Interviewer: The target is 6-carboxy-5,6,7,8-tetrahydropterin synthase from Actinomycetota, with this sequence: MKLTITASIHARWGHRVDNLIHTHAWTVEATLEGPLDSKKVYPADDLEKILTDAVEPWSGHYLTKKDVGIWKGYKPLIWTKEPTVEEITRNLWNHLSKKVPTLIGVSLIESSEFDRCRKVSLTKK

The starting minibinder is: RSEGMAKDFEVKGKPVLLDFEGVDDEELDAFQRARTPEEAARALIEAARNQPAARRLSPESVEQARKVLEALR

This is the structural model for those sequences.
Amino acid sequence: MKLTITASIHARWGHRVDNLIHTHAWTVEATLEGPLDSKKVYPADDLEKILTDAVEPWSGHYLTKKDVGIWKGYKPLIWTKEPTVEEITRNLWNHLSKKVPTLIGVSLIESSEFDRCRKVSLTKK
Amino acid sequence: RSEGMAKDFEVKGKPVLLDFEGVDDEELDAFQRARTPEEAARALIEAARNQPAARRLSPESVEQARKVLEALR
């Protein structure tokens, strides 16, 4: 048996996929594991700060392969790969796994204007 | 709130950005499915004709869509 801690944060940024730009309220979750006898699996406030810092550069931007100009004050932030929810989740995993070696999961939740909610998860087997 | 969406196209060699802010699922779905600037512009103008959706669309967005259709005539 092992203990896990999950922290989540909320943030807003945009992304452009194909030729469609929109912003979302995103929820970012990260799950770490530790031994069953851990006093703390990880300090929760530190984990929340790591998550906040990871997405902060995206604030005020839309992630995109192509600069199509400023949209509603959002500036383009150029990516080499199409910034699908899956690709953003992979990007978060790659970044976070370097900072927290005990990471076992990352989830990105995309909220839609139409009561639709999509979650992409990347988990360590 | 700034949760709308936009599509970009190239019209007569120039980049065009069509902005849509609507809550009617059918109107939004038509805009999202649009593959050409004409389809997107028509979806935007049709949404503007529906009174509740039109109140949420900016006059600038509607005017841009009209200009796109005129450019494509």

Designer: All structures and effects here come from computation, not experiment.

Interviewer: Binder Asp25 rests against target Phe114. What does Asp25 to Tyr do to binding?

Designer: Predicted binding is essentially unchanged. Tyr meets the same Phe114 without finding another partner, and the starting design remains the parent.

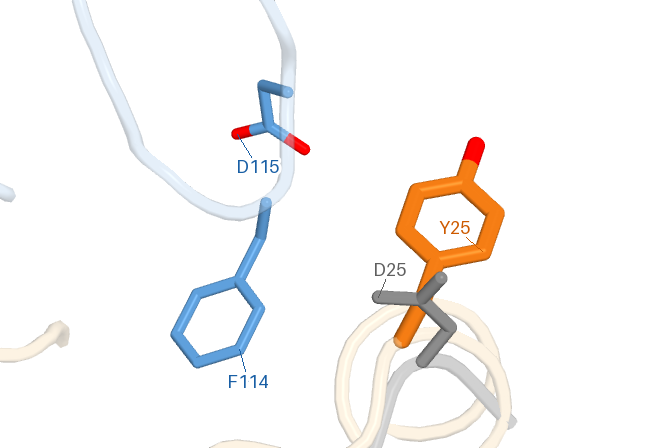
Asp25 to Tyr near target Phe114 and Asp115, with the old side chain gray, the new one orange and target residues blue. Dashes in these pictures mark polar contacts in a single prediction; the description keeps to bonds found in a majority of the models.

Interviewer: Is Asp25 to Ile favourable, together with Lys67 to Arg at a third-helix position with no steady target contact?

Designer: Yes, it is predicted to be, and this becomes the parent. Ile25, in the first helix, lies against target Arg116 as well as Phe114, although binder Lys7 loses target Asn19. Arg67 makes no steady contact, so nonpolar packing by Ile is the likelier cause, but neither substitution is tested alone.

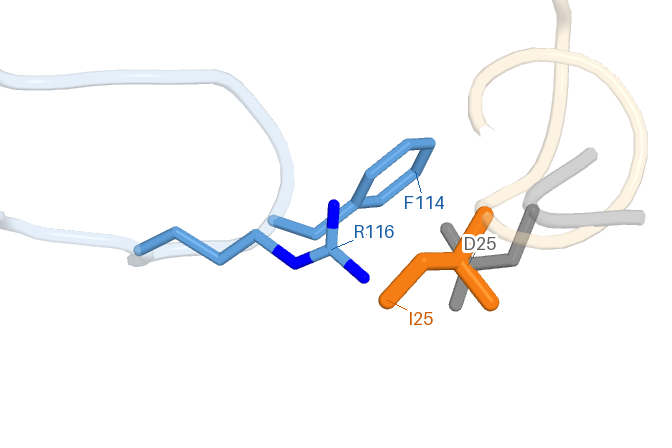
Asp25 to Ile beside target Phe114 and Arg116.

Interviewer: Binder Asp29 forms a salt bridge with target Arg116. Would Asp29 to Glu make the complex more or less stable?

Designer: About equally stable in the model. Glu keeps the bridge, suggesting that either length of acid serves. The parent stays.

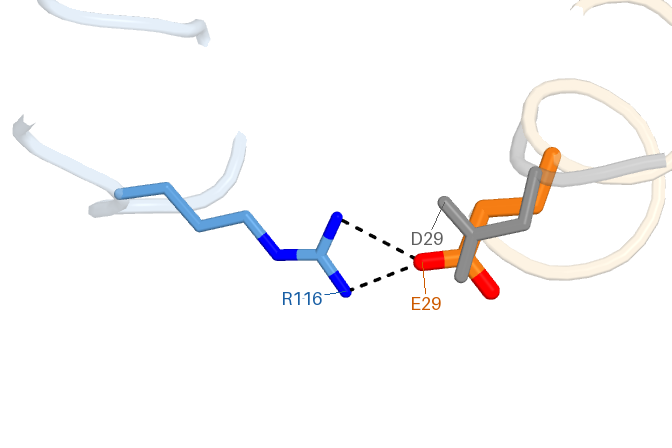
Asp29 to Glu beside target Arg116.

Interviewer: Binder Arg1 has no steady contact, while Met5 lies against target Leu20 and His22. Binder Asp8 pairs with target Arg16, hydrogen-bonds to Asn19 and touches Val68. Do Arg1 to Asp, Met5 to Phe and Asp8 to Met help or hurt?

Designer: They hurt predicted binding badly, leaving no reliable placement for the binder. Met cannot replace Asp8's salt bridge, which may contribute, but the three effects cannot be separated.

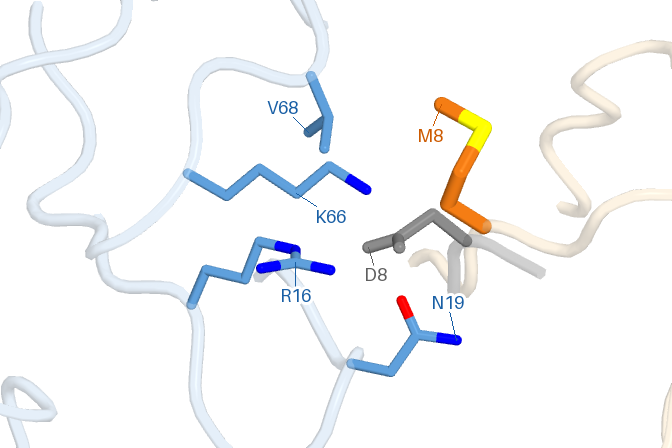
Asp8 to Met with target Arg16, Asn19, Lys66 and Val68.

Interviewer: Like Met5, binder Lys7 touches target Leu20, and binder Asp19 hydrogen-bonds to target Trp71. Is a design with Met5 to Tyr, Lys7 to Ser and Asp19 to Val a poorer binder than the parent?

Designer: Yes, it is predicted to be far poorer, with no dependable binding arrangement. Added bulk at 5, reduced packing at 7 or the loss of a hydrogen-bonding side chain at 19 could each matter.

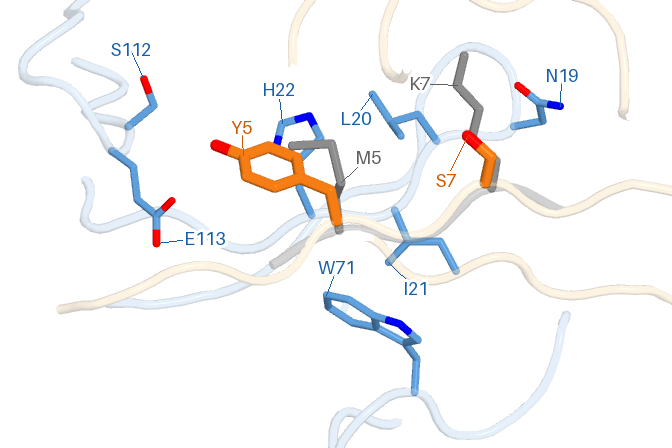
Met5 to Tyr and Lys7 to Ser near target Asn19, Leu20, Ile21 and His22.

Interviewer: Binder Val23, in a loop, grazes target Phe114. Is Val23 to Thr favourable alongside Asp8 to Glu and Asp19 to Glu, which lengthen the acids facing target Arg16 and Trp71?

Designer: No, the prediction is strongly unfavourable, and the binder's position is uncertain. The charges are preserved, so side-chain geometry may be the problem.

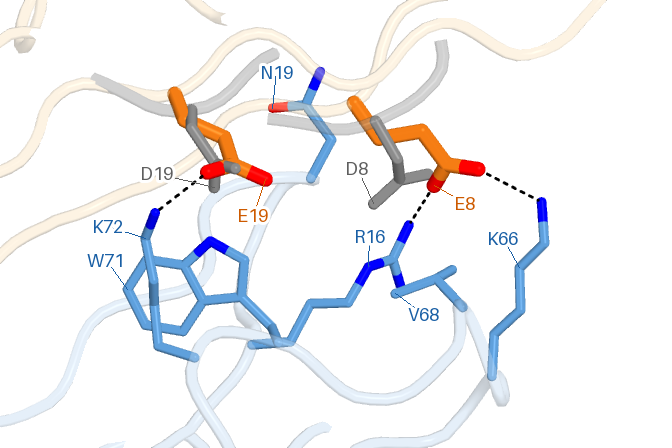
Asp8 to Glu and Asp19 to Glu near target Arg16, Asn19, Trp71 and Lys72.

Interviewer: Binder Gln32 brushes target Leu20, His22 and Arg116. How stable would the complex be with Gln32 to Pro and, at the unengaged tip, Arg1 to Phe?

Designer: Less stable, as modelled. Phe1 only grazes target Arg12, and Pro32 target Leu20. Binder Gly4 gains hydrogen bonds to target Thr23, but binder Ile25 loses target Arg116, and binder Glu21 its salt bridge to target Lys72. Proline may distort the first helix.

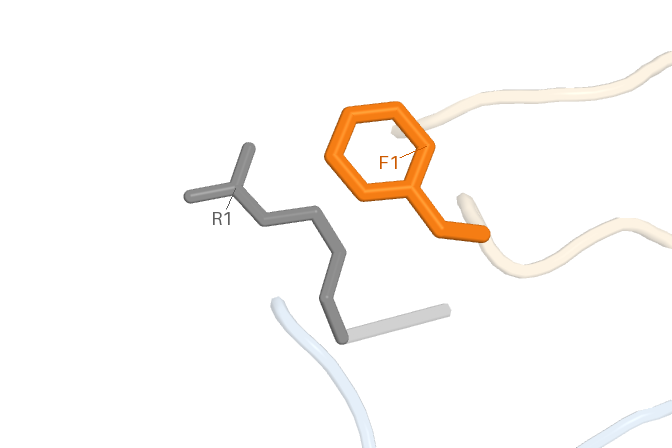
Arg1 to Phe, with the old binder laid onto the new pose and no target residue close enough to draw.

Interviewer: What follows from Arg1 to Asp with Asp29 to Leu, which replaces the acid paired with target Arg16?

Designer: Computed binding is about the same, so the parent stays. Neither new residue holds a target contact, while binder Lys7 regains target Asn19. The salt bridge at 29 appears dispensable here.

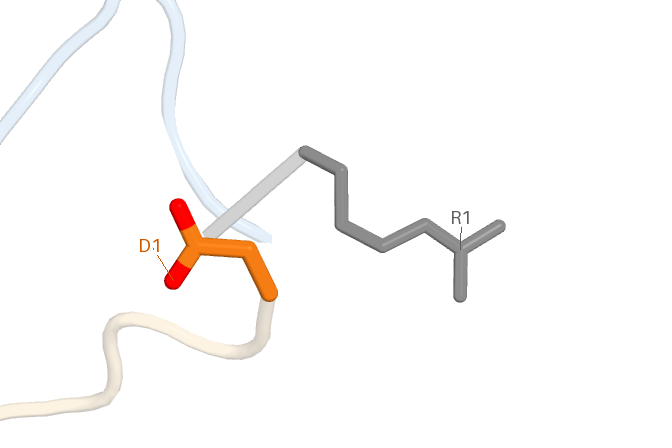
Arg1 to Asp, with the old binder laid onto the new pose and no target residue near enough to show.

Interviewer: Binder Gly4, in the first strand, only skims target His22, Thr23, Trp71 and Lys72. Is Gly4 to Ser favourable?

Designer: Yes, predicted binding improves, making this the parent. Ser settles against target Trp71 and Lys72. Binder Asp19 replaces Glu21 as that lysine's salt-bridge partner, and binder Lys7 touches target Asn19. A small side chain probably fills spare room and may steady the strand.

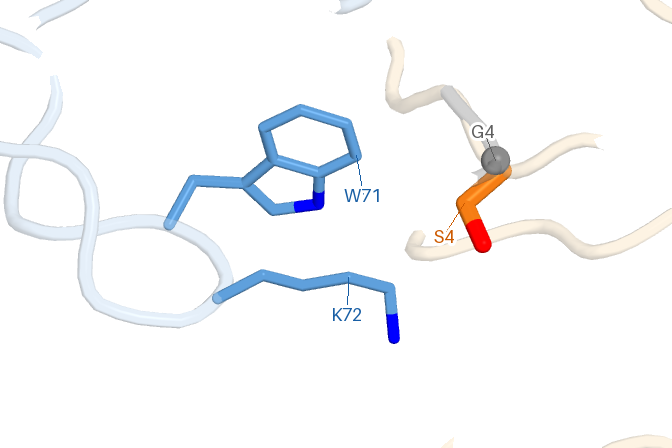
Gly4 to Ser beside target Trp71 and Lys72.

Interviewer: Binder Asp19 now bonds to both target Trp71 and Lys72, while binder Asp24 just reaches target Phe114. Do Asp19 to Gln and Asp24 to Glu help or hurt?

Designer: Neither, by prediction, so the parent stays. Gln19 trades both polar bonds for packing against Trp71, and Glu24 remains peripheral. Binder Glu3 gains contact with target Ser112, perhaps compensating.

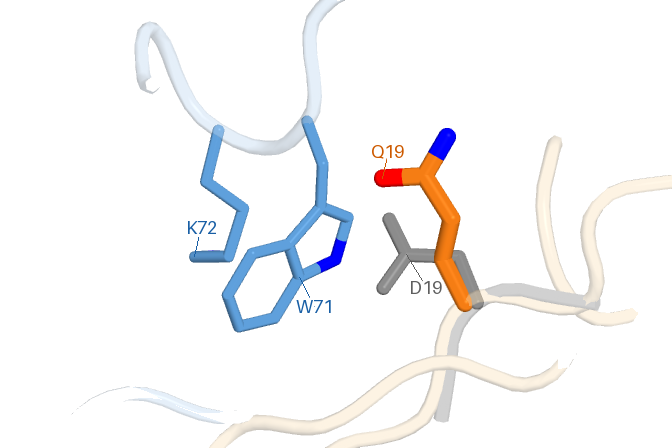
Asp19 to Gln beside target Trp71 and Lys72.

Interviewer: Binder Glu3 lightly touches target His24 and Ser112 through Phe114. Do Glu3 to Leu, Met5 to Phe and Asp24 to Tyr make a poorer binder?

Designer: Yes, far poorer in the prediction. Leu3 meets target Glu113, which Tyr24 grazes, and Phe5 keeps Met's partners, target Leu20 and His22. However, binder Asp19 loses its salt bridge, and binder Ile25 and Leu28 lose target Arg116 and Phe114, respectively. The added bulk may displace the helix.

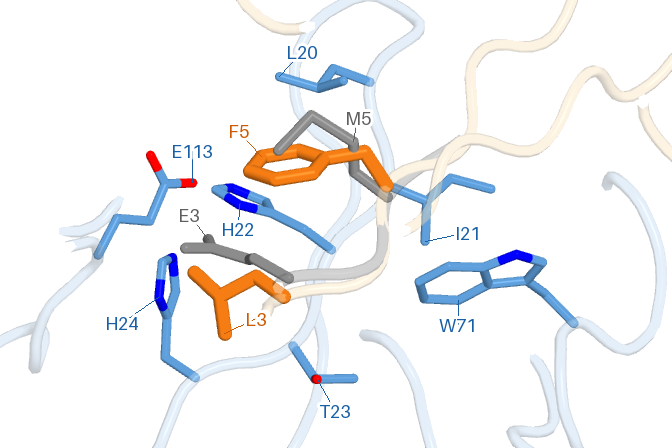
Met5 to Phe and Glu3 to Leu near target Leu20, His22 and Glu113.

Interviewer: Would Asp19 to Gln alone, facing target Trp71 and Lys72, make the complex more or less stable?

Designer: Less stable, as computed. Gln touches and hydrogen-bonds to Trp71, and binder Gln32 picks up target Leu20, but the salt bridge to Lys72 disappears. The missing charge plausibly costs something, which the earlier pairing with Glu24 seems to offset.

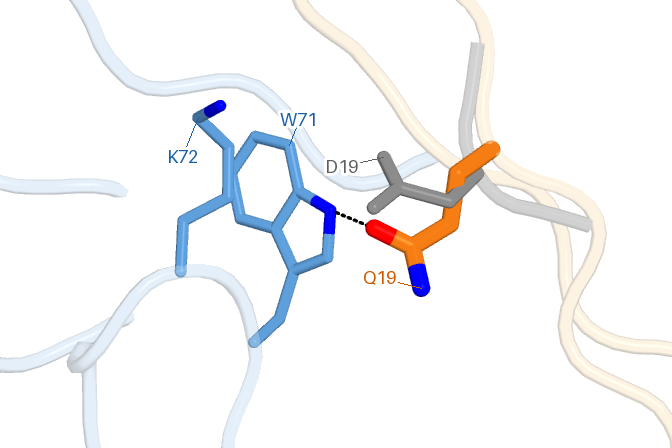
Asp19 to Gln with target Trp71 and Lys72.

Interviewer: Binder Arg1 now skims target Glu113 and Phe114. What happens with Arg1 to Gln plus Asp19 to Tyr?

Designer: Predicted binding becomes much weaker. Gln1 grazes Glu113, and Tyr19 lies against target Trp71 without Asp's polar bonds. Binder Ser4 and Glu21 gain interactions with target Lys72, but binder Ile25 and Asp29 both lose target Arg116. The large ring may shift the binder.

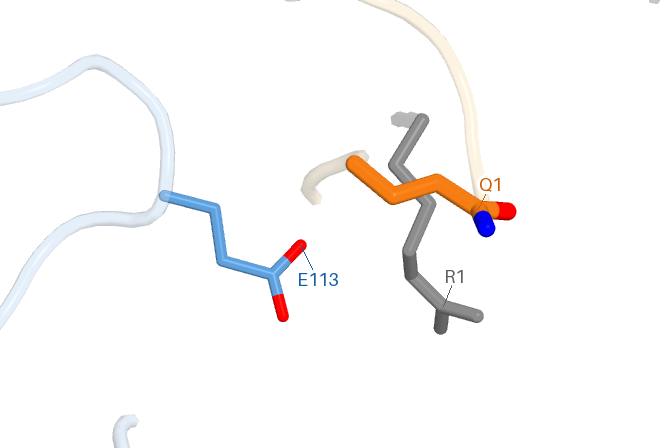
Arg1 to Gln near target Glu113.

Interviewer: Binder Phe9 makes slight contact with target Asn19, beside Asp8's bridge to target Arg16. Is Asp8 to Glu with Phe9 to Leu favourable?

Designer: No, it is predicted to be very unfavourable, and no trustworthy pose emerges. Glu8 again appears in a large loss, which casts suspicion on its length, although Phe9 might support the binder's fold.

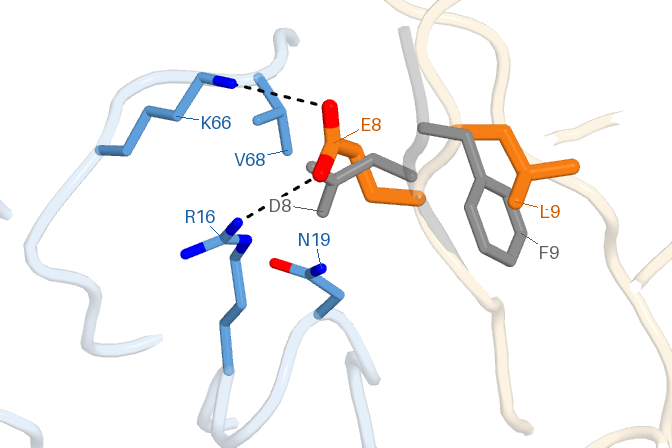
Asp8 to Glu and Phe9 to Leu near target Arg16, Asn19, Lys66 and Val68.

Interviewer: Binder Glu21 has no steady contact now, and Leu28 rests on target Phe114. Would Glu21 to Met and Leu28 to Val, with Asp19 to Gln, give a more or less stable complex?

Designer: A more stable one in the model, and this becomes the parent. Gln19 lies against target Trp71, Val28 keeps Phe114, and Met21 has no steady partner. Binder Glu3 gains packing with target Glu113, and binder Ser4 a hydrogen bond to target Lys72. Since Gln19 alone is unfavourable, one or both companions probably adjust the fit.

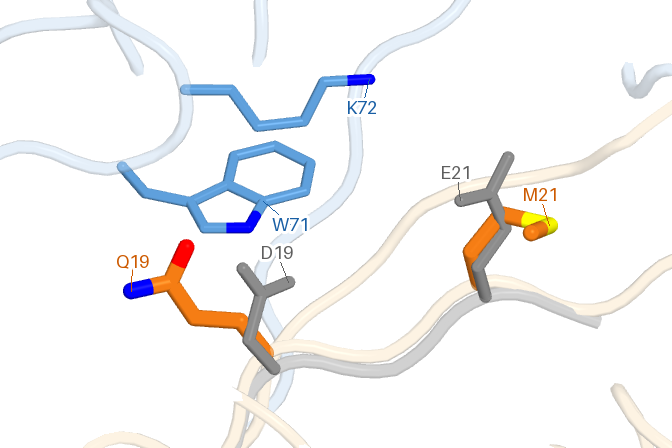
Asp19 to Gln and Glu21 to Met near target Trp71 and Lys72.

Interviewer: Binder Glu3 now touches target Glu113 and Phe114, Ser4 meets target Trp71 and Lys72, and Asp8 still holds target Arg16. Do Glu3 to Asp, Ser4 to Lys and Asp8 to Glu help or hurt?

Designer: They hurt predicted binding greatly. Asp3 hydrogen-bonds to target His22, and Glu8 bridges both target Arg16 and Lys66, but packing against target Phe114 and Asn19 is lost at those positions. Lys4 gives up Trp71 and the hydrogen bond, and may repel Lys72. An extra salt bridge need not mean a better interface.

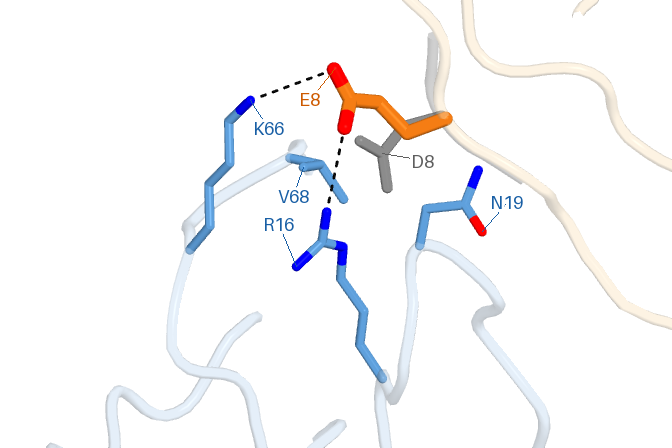
Asp8 to Glu among target Arg16, Asn19, Lys66 and Val68.

Interviewer: Binder Arg1 now hydrogen-bonds to the backbone of target Glu113. Binder Ala6 pairs backbones with target Ile21 and touches Trp71. Do Arg1 to Lys, Ala6 to Met and Asp8 to Gln make a poorer binder?

Designer: Yes, a far poorer one is predicted, with no reliable placement. Met6 may crowd the paired strands, and Gln8 lacks the charge that suits target Arg16, but neither is isolated.

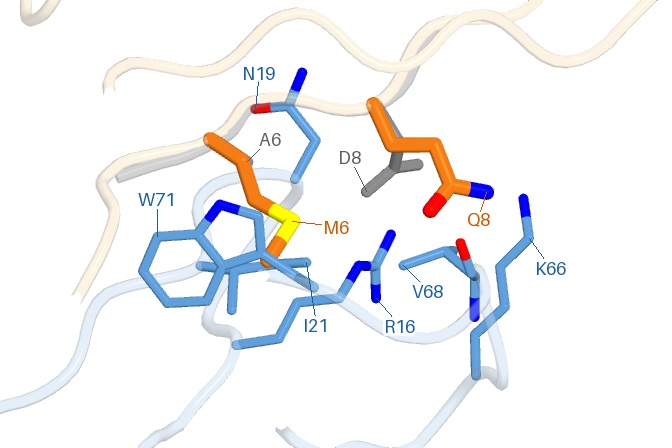
Ala6 to Met and Asp8 to Gln, laid onto the parent's pose, near target Arg16, Asn19, Ile21 and Trp71.

Interviewer: What does Arg1 to Met do, given Arg's bond to target Glu113?

Designer: Predicted binding is essentially unchanged, and the parent stays. Met lies against target Glu113 and Phe114, so packing may make up for the hydrogen bond.

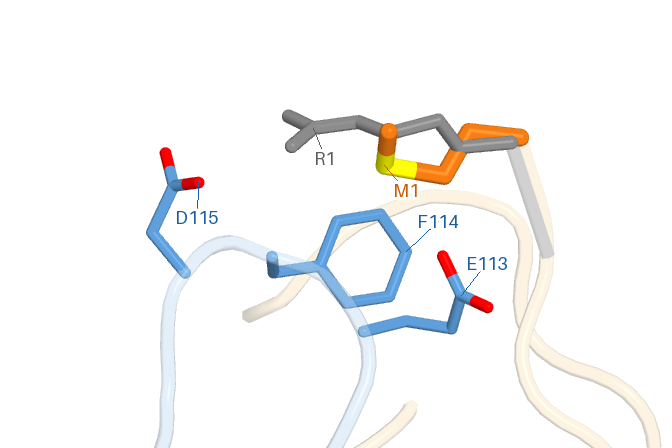
Arg1 to Met near target Glu113, Phe114 and Asp115.

Interviewer: Which design is best overall?

Designer: The one carrying Gly4 to Ser, Asp19 to Gln, Glu21 to Met, Asp25 to Ile, Leu28 to Val and Lys67 to Arg. It is predicted to bind far better than the start, with a confidently modelled interface.

Its sequence is: RSESMAKDFEVKGKPVLLQFMGVDIEEVDAFQRARTPEEAARALIEAARNQPAARRLSPESVEQARRVLEALR

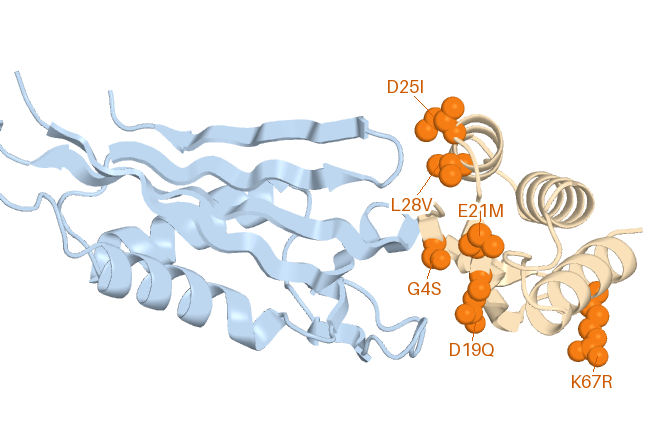
The final complex, with the target pale blue, the binder pale orange and side chains that differ from the start as orange spheres.

Interviewer: What does this target want from a binder?

Designer: The predictions favour a strand whose Ala6 and Asp8 pair backbones with target Ile21 and Asn19. Binder Asp8 also bridges to target Arg16, while binder Met5 and Lys7 cover target Leu20. Every design replacing Asp8, even with Glu, or enlarging Met5 or Ala6 fares far worse, though each carries other substitutions too.

Near target Trp71 and Lys72, they favour a small polar Ser over Gly at binder position 4, with binder Leu17 also against the ring. Position 19 depends on context: Asp beats Gln in a direct comparison, yet Gln serves alongside Met21 and Val28. Designs containing Lys4, Val19 or Tyr19 fare badly.

At target Phe114 and Arg116, they favour branched nonpolar side chains on the helix, as with binder Ile25 and Val28. Position 1 and the acid at 29 allow some variation. Proline in that helix looks best avoided, as do bulky combinations that loosen its hold on this patch.